Replacements in a nanobody against a GYD domain protein

Target, a GYD domain-containing protein from a Chloroflexota bacterium: MSTRVALIVIGTFKQDWFGLAPVAQSDFVARVGKIADAAGLEPQTGYRLTATPGAFLEVWEGADRTAVDQAVRELQAMGYTRYIDARWLIGEREVGEPKVRASRSTNGPKVRRR

Starting nanobody: QVQLQESGGGLVQAGGSLRLSCAASGRTSGIYEMAWFRQTPGKEREFVAAIFWLLGSTLYADSVKGRLTISRGNAKNTVSLQMNVLKPDDTAVYYCAAGKYLFDGDPVYWGQGTQVTVSS

Here is the predicted structure of the unmutated complex.
């Protein structure tokens, strides 16, 4: 029984990235993807951040904290931060379903029976 | 199976602009990369631009940097190629490609191509 864990990467490509030949850029992206795949992480969404050229936000989801921690270690070991200034954020999925049935009228709390 | 459908090709004068679009349908869950290639008769397909869902990154052939822009389209699983300041040398059939890791030996799905013709 495990709580799903998000890995959120806020990153900015460094200048050296833009000097790579296309094949080298593609090789790097494939290596990142394969590390994530091996850890069981699934890409969820991504955004290009408009305030800074080359900036992005990317969300991955894994089965547990161990999977995410391992992926981060392997990404760092393969040289991820050579080309990307990255901030790593880890979040657990909120547990439980919304509980919004206690008061259903158009006003505040109803009289409770106790 | 993934099917790719290109659109937006046509005839344009040098210096003009065109916007190509490609939509992927079918089993798209394993598609991490989409790209544009182009081909003239008698030559091999030439890489133009790629967009990677991973890392939110794009890459371009040197010959098109600053003139062509790949981006995600308005619809899901769609990419666009905005082509500006077109030159006669840009005349080719443009193919959309998609796959998991396009440049790493994985299977590549191809569209049927759309003709772009740039007159001088």
């Amino acid at each position: 029984m495990s709580t799903r864990v998000a890995l959120i990467v806020i990153g900015t490509f460094k200048q050296d990235w833009f000097g790579l030949a296309p094949v080298a850029q593609s090789d790097f992206v494939a290596r990142v993807g394969k590390i994530a795949d091996a850890a069981g992480l699934e890409p969820q969404t991504g955004y290009r951040l408009t305030a800074t050229p080359g900036a992005f936000l990317e969300v991955w989801e894994g089965a547990d904290r161990t999977a995410v921690d391992q992926a981060v270690r392997e990404l760092q070991a393969m040289g991820y931060t050579r080309y990307i200034d990255a901030r790593w954020l880890i979040g657990e999925r909120e547990v439980g379903e919304p509980k919004v049935r206690a008061s259903r009228s158009t006003n505040g709390p109803k009289v409770r029976r106790r | 199976q993934v099917q790719l459908q290109e659109s937006g090709g046509g005839l344009v004068q040098a210096g003009g602009s065109l916007r190509l679009s490609c939509a992927a349908s079918g089993r798209t869950s394993g598609i991490y990369e989409m790209a544009w290639f182009r081909q003239t008769p008698g030559k091999e397909r030439e890489f133009v631009a790629a967009i990677f869902w991973l890392l939110g990154s794009t890459l371009y052939a040197d010959s098109v940097k600053g003139r062509l822009t790949i981006s995600r389209g308005n619809a899901k699983n769609t990419v666009s190629l905005q082509m500006n300041v077109l030159k006669p040398d840009d005349t080719a059939v443009y193919y959309c490609a998609a796959g998991k890791y396009l440049f790493d030996g994985d299977p590549v799905y191809w569209g049927q191509g759309t003709q772009v013709t740039v007159s001088s």

The site includes a helical stretch of the target from Pro22 to Asp37 and neighbouring strand residues such as Phe13, Pro43, Glu58 and Trp60. Numbering is sequential along each chain, not an antibody scheme. All structures and outcomes here are computed predictions, untested by experiment. The starting nanobody, which the model cannot place reliably on the target, is the first running best.

1. Q: How do valine in place of Leu54 and lysine in place of Leu55, both in CDR2, change affinity? A: They probably lower it. Neither design has a dependable pose to explain why, and the two replacements cannot be judged separately. The start remains the running best.

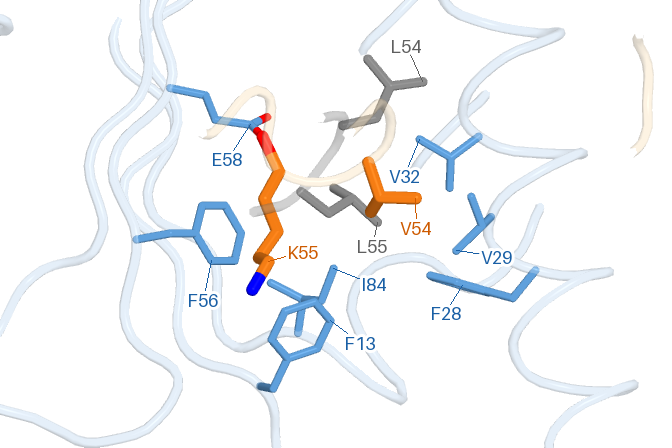
Valine and lysine at binder positions 54 and 55 near target Phe13, Val29 and Glu58, with old side chains gray, new ones orange and target residues blue. Here and below, any dashes link polar atoms that lie close in one sampled model; only those that persist from model to model count as bonds in the text.

2. Q: Is phenylalanine in place of Leu54 harmful or helpful? A: Neither, apparently. The larger, aromatic side chain leaves the pose uncertain and is not kept.

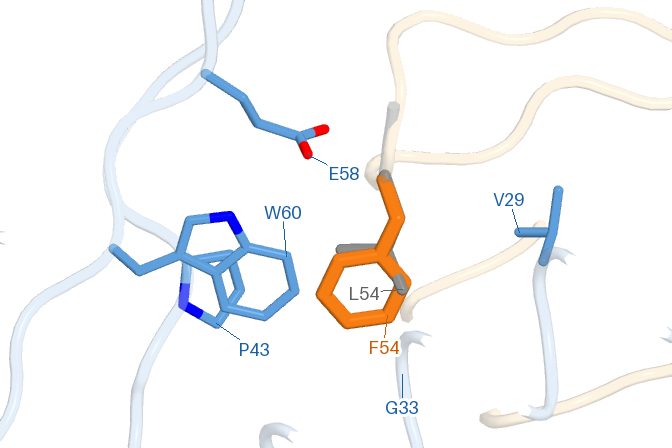
Phenylalanine in place of Leu54, with target Val29, Pro43 and Trp60.

3. Q: With asparagine in place of Asp104, in CDR3, should we expect improvement? A: No, expect a decline. The replacement removes a negative charge, but without a reliable pose no contact can be blamed. Aspartate stays.

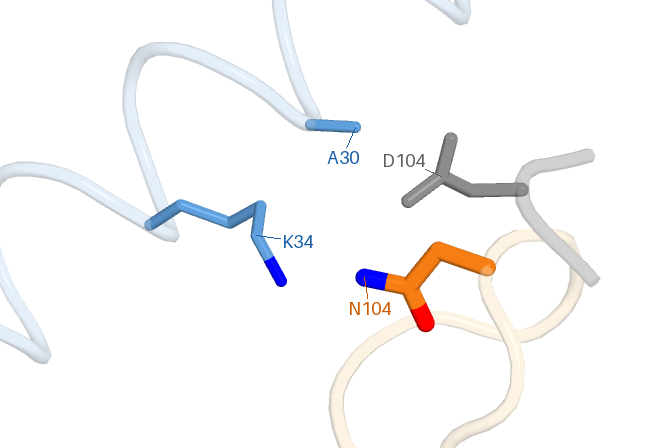
Asparagine in place of Asp104, with target Ala30 and Lys34.

4. Q: What does isoleucine in place of Leu54 do to affinity? A: It is predicted to raise it greatly. A credible pose emerges, with Ile54 against the target's Val29, Val32 and Trp60. A hydrophobic side chain suits that patch, though the contacts do not explain why isoleucine outdoes its isomer. This mutant becomes the running best.

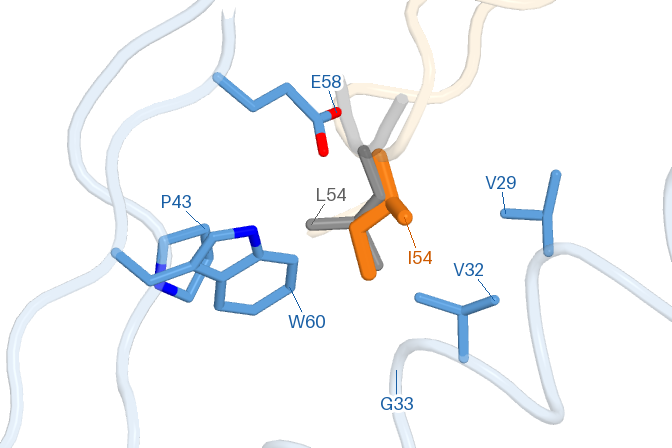
Isoleucine in place of Leu54, with target Val29, Val32 and Trp60.

5. Q: Which binds more tightly, the running best or a mutant with glutamine in place of Tyr101, in CDR3? A: The running best, by a wide predicted margin. Tyr101 lies along the target's Ala30, Gly33 and Lys34, hydrogen bonding to the backbone of the last two and to Asp37. With glutamine the pose becomes uncertain, suggesting that a flexible amide cannot stand in for a flat ring on this helix.

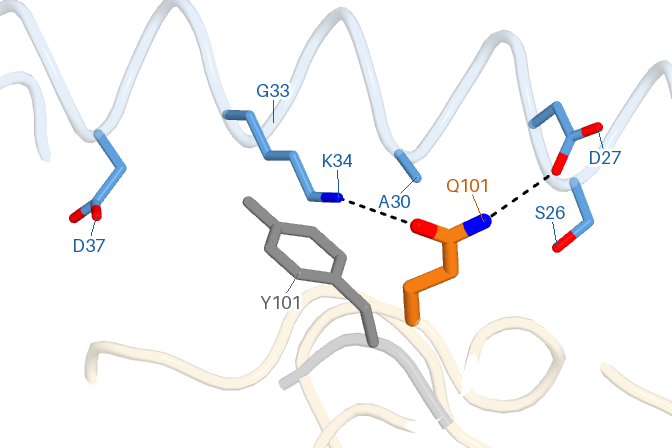
Glutamine in place of Tyr101, with target Ala30, Gly33, Lys34 and Asp37.

6. Q: Are phenylalanine in place of Ile54 and phenylalanine in place of Tyr101 bad news for binding? A: No, the prediction is good news, and both are carried forward. Phe54 keeps target Trp60 and trades the valines for Gly33, Ala36 and Pro43. Phe101 loses the hydrogen bonds but rests on target Gly33, Lys34 and Asp37. The binder's Tyr32, Trp53 and Leu55 also gain contacts. This design differs from mutant 2 only at 101, so removing that hydroxyl appears to help when Phe54 is present. Whether Phe54 itself beats isoleucine is untested.

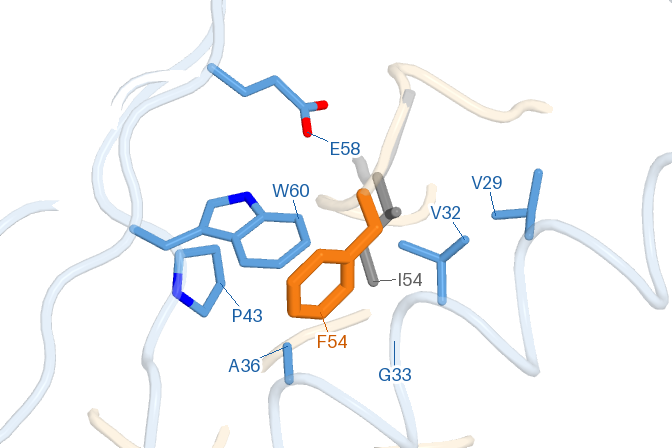
Phenylalanine in place of Ile54, with target Gly33, Ala36, Pro43 and Trp60.

7. Q: How does tyrosine in place of Phe54 change affinity? A: It probably lowers it, so Phe54 stays. The ring keeps its partners and adds a hydrogen bond to the backbone of target Leu41. That bond may not repay the cost of stripping water from a hydroxyl in largely nonpolar surroundings.

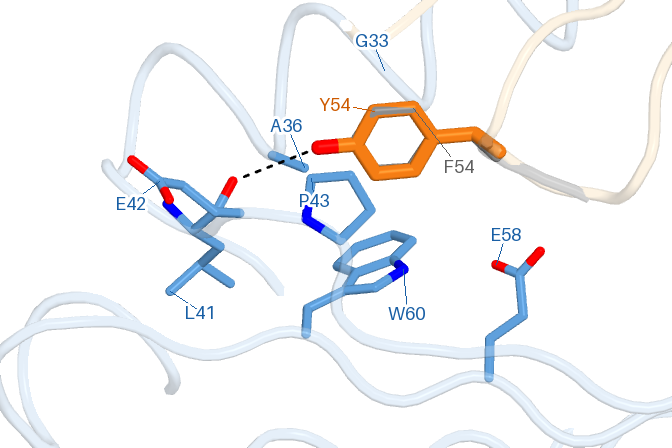
Tyrosine in place of Phe54, with target Leu41, Pro43 and Trp60.

8. Q: Are methionine in place of Phe52 and alanine in place of Leu55 harmful or helpful? A: Very harmful, apparently, and neither is kept. In CDR2, Phe52 covers target Val29 and Gly33, while Leu55 fills a hydrophobic pocket of target Phe13, Phe28, Val29, Val32, Phe56 and Ile84. The mutant has no trustworthy pose. Alanine would leave that pocket mostly empty, but losing the ring at 52 may matter too.

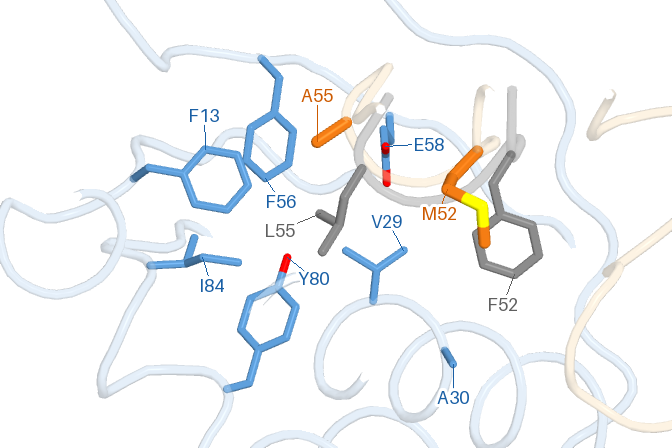
Methionine and alanine at binder positions 52 and 55, with target Phe13, Val29, Phe56 and Ile84.

9. Q: With phenylalanine in place of Leu55, should we expect improvement? A: No, expect a steep decline. The backbone hydrogen bond to target Glu58 survives, but the ring misses Phe28, Val32 and Ile84, and small gains by other CDR2 residues do not compensate. The ring may be too broad to seat in the pocket. Leucine stays.

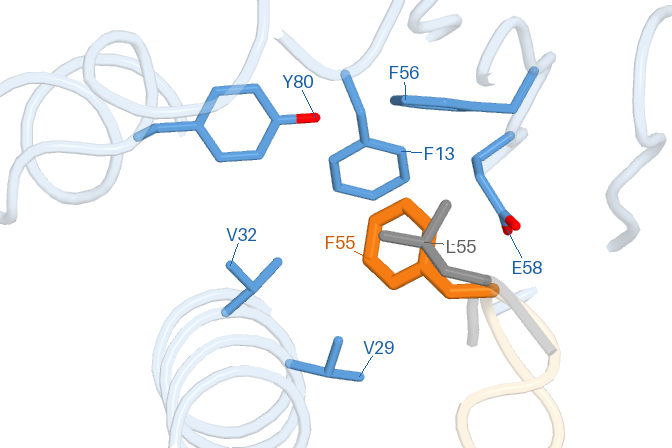
Phenylalanine in place of Leu55, with the old binder laid onto the new pose beside target Phe13, Val29, Phe56 and Glu58.

10. Q: What does phenylalanine in place of Tyr32, in CDR1, do to affinity? A: It is predicted to leave it about the same, and the running best stands. The ring still touches target Asp37 and Pro43. The hydrogen bond to Asp37 goes, as does the contact between binder Leu55 and target Val32, so neither seems essential.

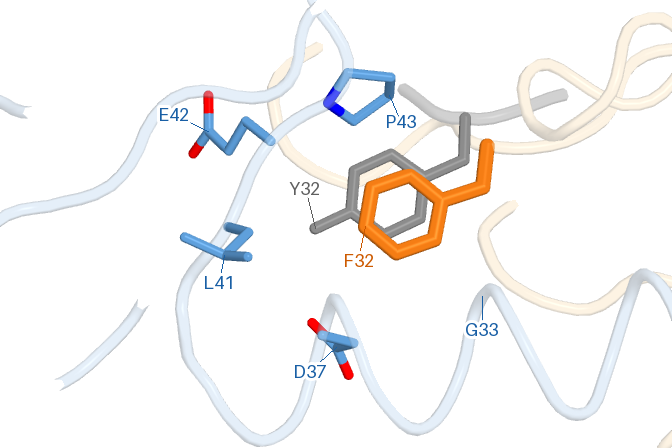
Phenylalanine in place of Tyr32, with target Asp37 and Pro43.

11. Q: Which binds more tightly, the running best or a mutant with histidine in place of Lys100, in CDR3? A: The running best is expected to, by far. Lys100 forms a salt bridge with target Asp37. Histidine is shorter and mostly uncharged, which plausibly explains why the model can no longer place the mutant.

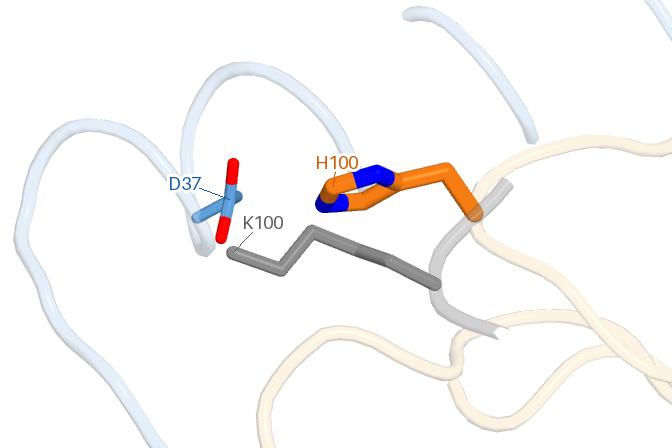
Histidine in place of Lys100, with target Asp37.

12. Q: Are arginine in place of Phe54 and threonine in place of Ser57 bad news for binding? A: Yes, very bad in the prediction, and both are dropped. The pose is no longer reliable. Arginine brings charge to the nonpolar patch by target Pro43 and Trp60, while threonine adds bulk where Ser57, in CDR2, meets target Val29. Either could be responsible.

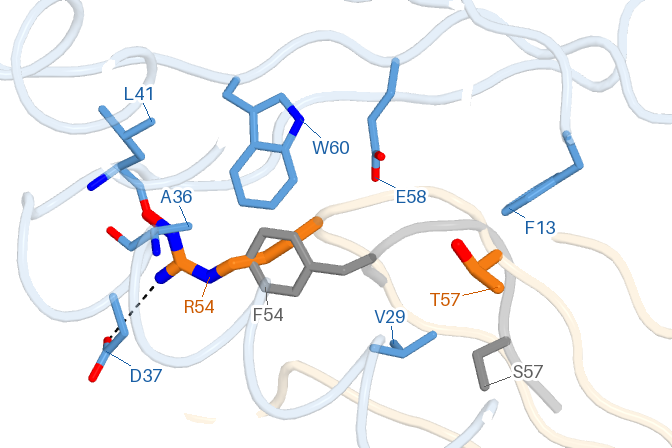
Arginine and threonine at binder positions 54 and 57, with target Val29, Ala36 and Trp60.

13. Q: How does isoleucine in place of Leu55 change affinity? A: It probably lowers it sharply, so leucine stays. Ile55 loses target Phe28 and Val32 and the backbone hydrogen bond to Glu58, and binder Phe101 leaves target Asp37. New contacts, including a salt bridge from binder Arg72 to target Glu58, do not rescue it. Together with mutant 9, this suggests that the pocket selects for shape as well as hydrophobicity.

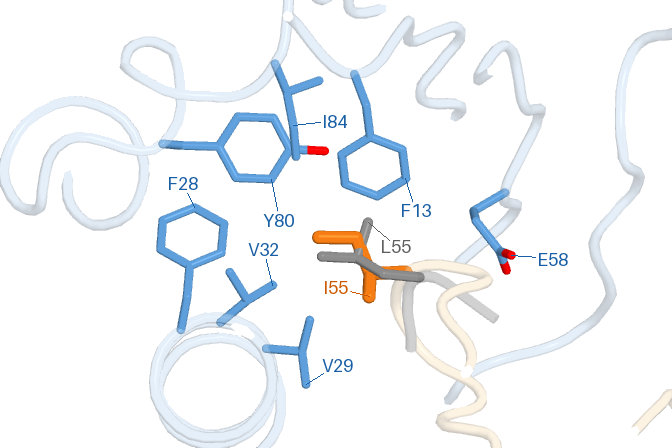
Isoleucine in place of Leu55, with target Phe13, Phe28, Val32 and Glu58.

14. Q: Is arginine in place of Tyr32 harmful or helpful? A: Very harmful, apparently, and it is not kept. Arg32 gains a salt bridge with target Asp37 and still touches Pro43, but no longer packs against Asp37. Since phenylalanine is tolerated here, the likely loss is the aromatic face, for which a charge pair is a poor substitute.

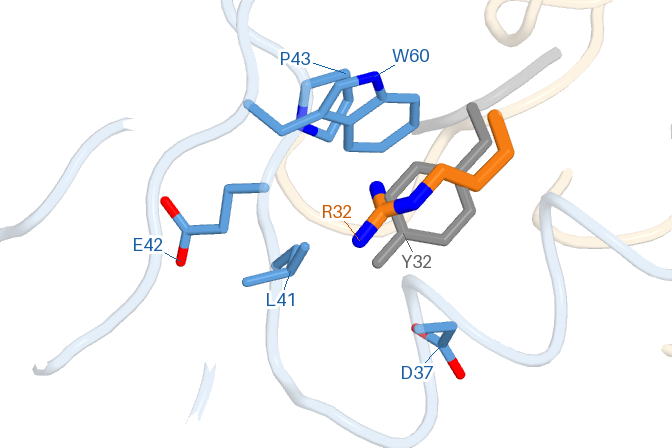
Arginine in place of Tyr32, with target Asp37 and Pro43.

15. Q: With tryptophan in place of Tyr32, should we expect improvement? A: Yes, improvement is expected, and this becomes the running best. Trp32 gives up the hydrogen bond but keeps target Asp37 and Pro43 and also reaches Gly33, Glu42 and Trp60. CDR2 contacts shift, with Phe54 exchanging target Ala36 for Val29 and Leu55 leaving target Phe28. The larger ring probably helps by spanning helix and strands.

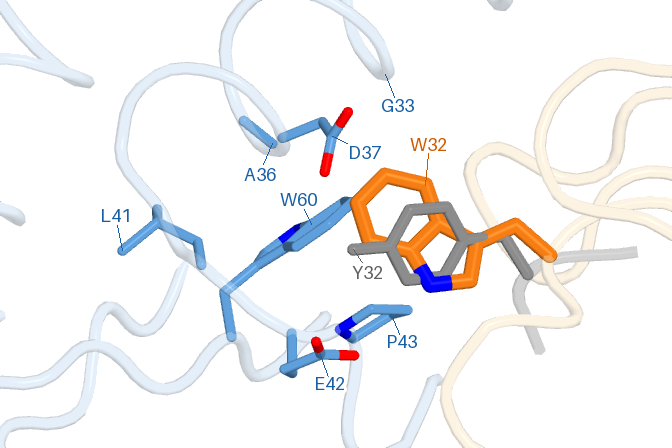
Tryptophan in place of Tyr32, with target Gly33, Asp37, Glu42, Pro43 and Trp60.

16. Q: What does isoleucine in place of Trp32 do to affinity? A: It is predicted to reduce it greatly. Ile32 reaches only target Pro43, suggesting that a small hydrophobic side chain cannot cover this surface. Tryptophan stays.

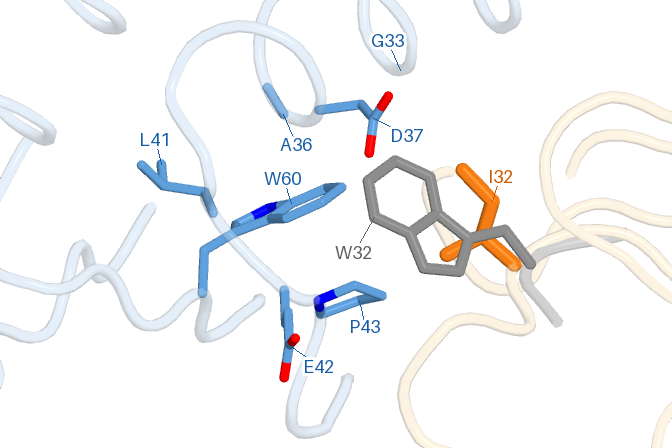
Isoleucine in place of Trp32, with target Asp37, Pro43 and Trp60.

17. Q: Which binds more tightly, the running best or a mutant with proline in place of Leu59, in CDR2? A: The running best, in the prediction. Leu59 touches target Pro22, Val23 and Ser26, whereas proline retains only Ser26. Binder Leu55 also stops packing against target Glu58. Proline's short reach and constrained backbone could both contribute.

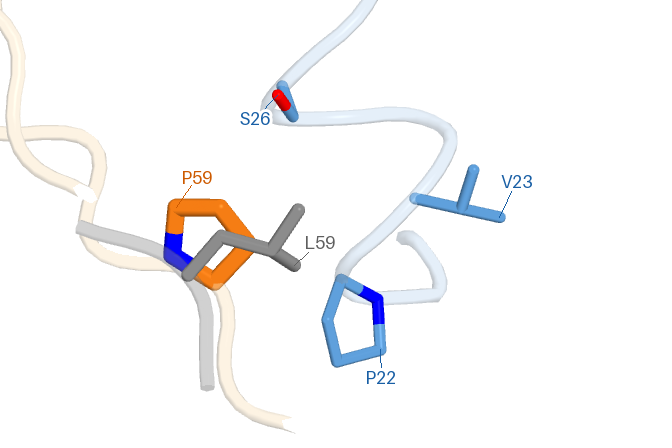
Proline in place of Leu59, with target Pro22, Val23 and Ser26.

The best design overall is mutant 15, carrying Trp32, Phe54 and Phe101. It has a confidently modelled interface and is predicted to bind far better than the start.

Final sequence: QVQLQESGGGLVQAGGSLRLSCAASGRTSGIWEMAWFRQTPGKEREFVAAIFWFLGSTLYADSVKGRLTISRGNAKNTVSLQMNVLKPDDTAVYYCAAGKFLFDGDPVYWGQGTQVTVSS

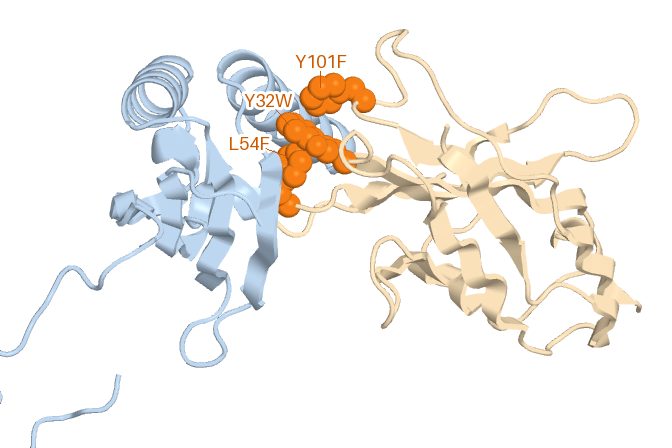
The final complex, with the target pale blue, the binder pale orange and side chains that differ from the start as orange spheres.

For this target, the predictions favor nonpolar packing around the helix, supported by charge pairs. Binder position 32 wants an aromatic ring, with tryptophan the best tried. Position 54 suits phenylalanine or isoleucine against target Trp60, and position 101 suits phenylalanine over target Gly33 and Lys34. Leucine is favored at 55, in the pocket by target Phe13 and Phe56, and at 59, near the start of the helix. Binder Phe52 and Ser57 touch target Val29, but neither is tested alone. Lys100 and Asp104 are worth keeping, as they form salt bridges with target Asp37 and Lys34, respectively, in the final model.

The predictions argue against reshaping Leu55, removing the ring at 32 or 101, weakening either charge, or putting proline at 59. They also discourage adding a polar group merely to gain a bond, since Tyr54 and Arg32 each make a new one and still fare worse.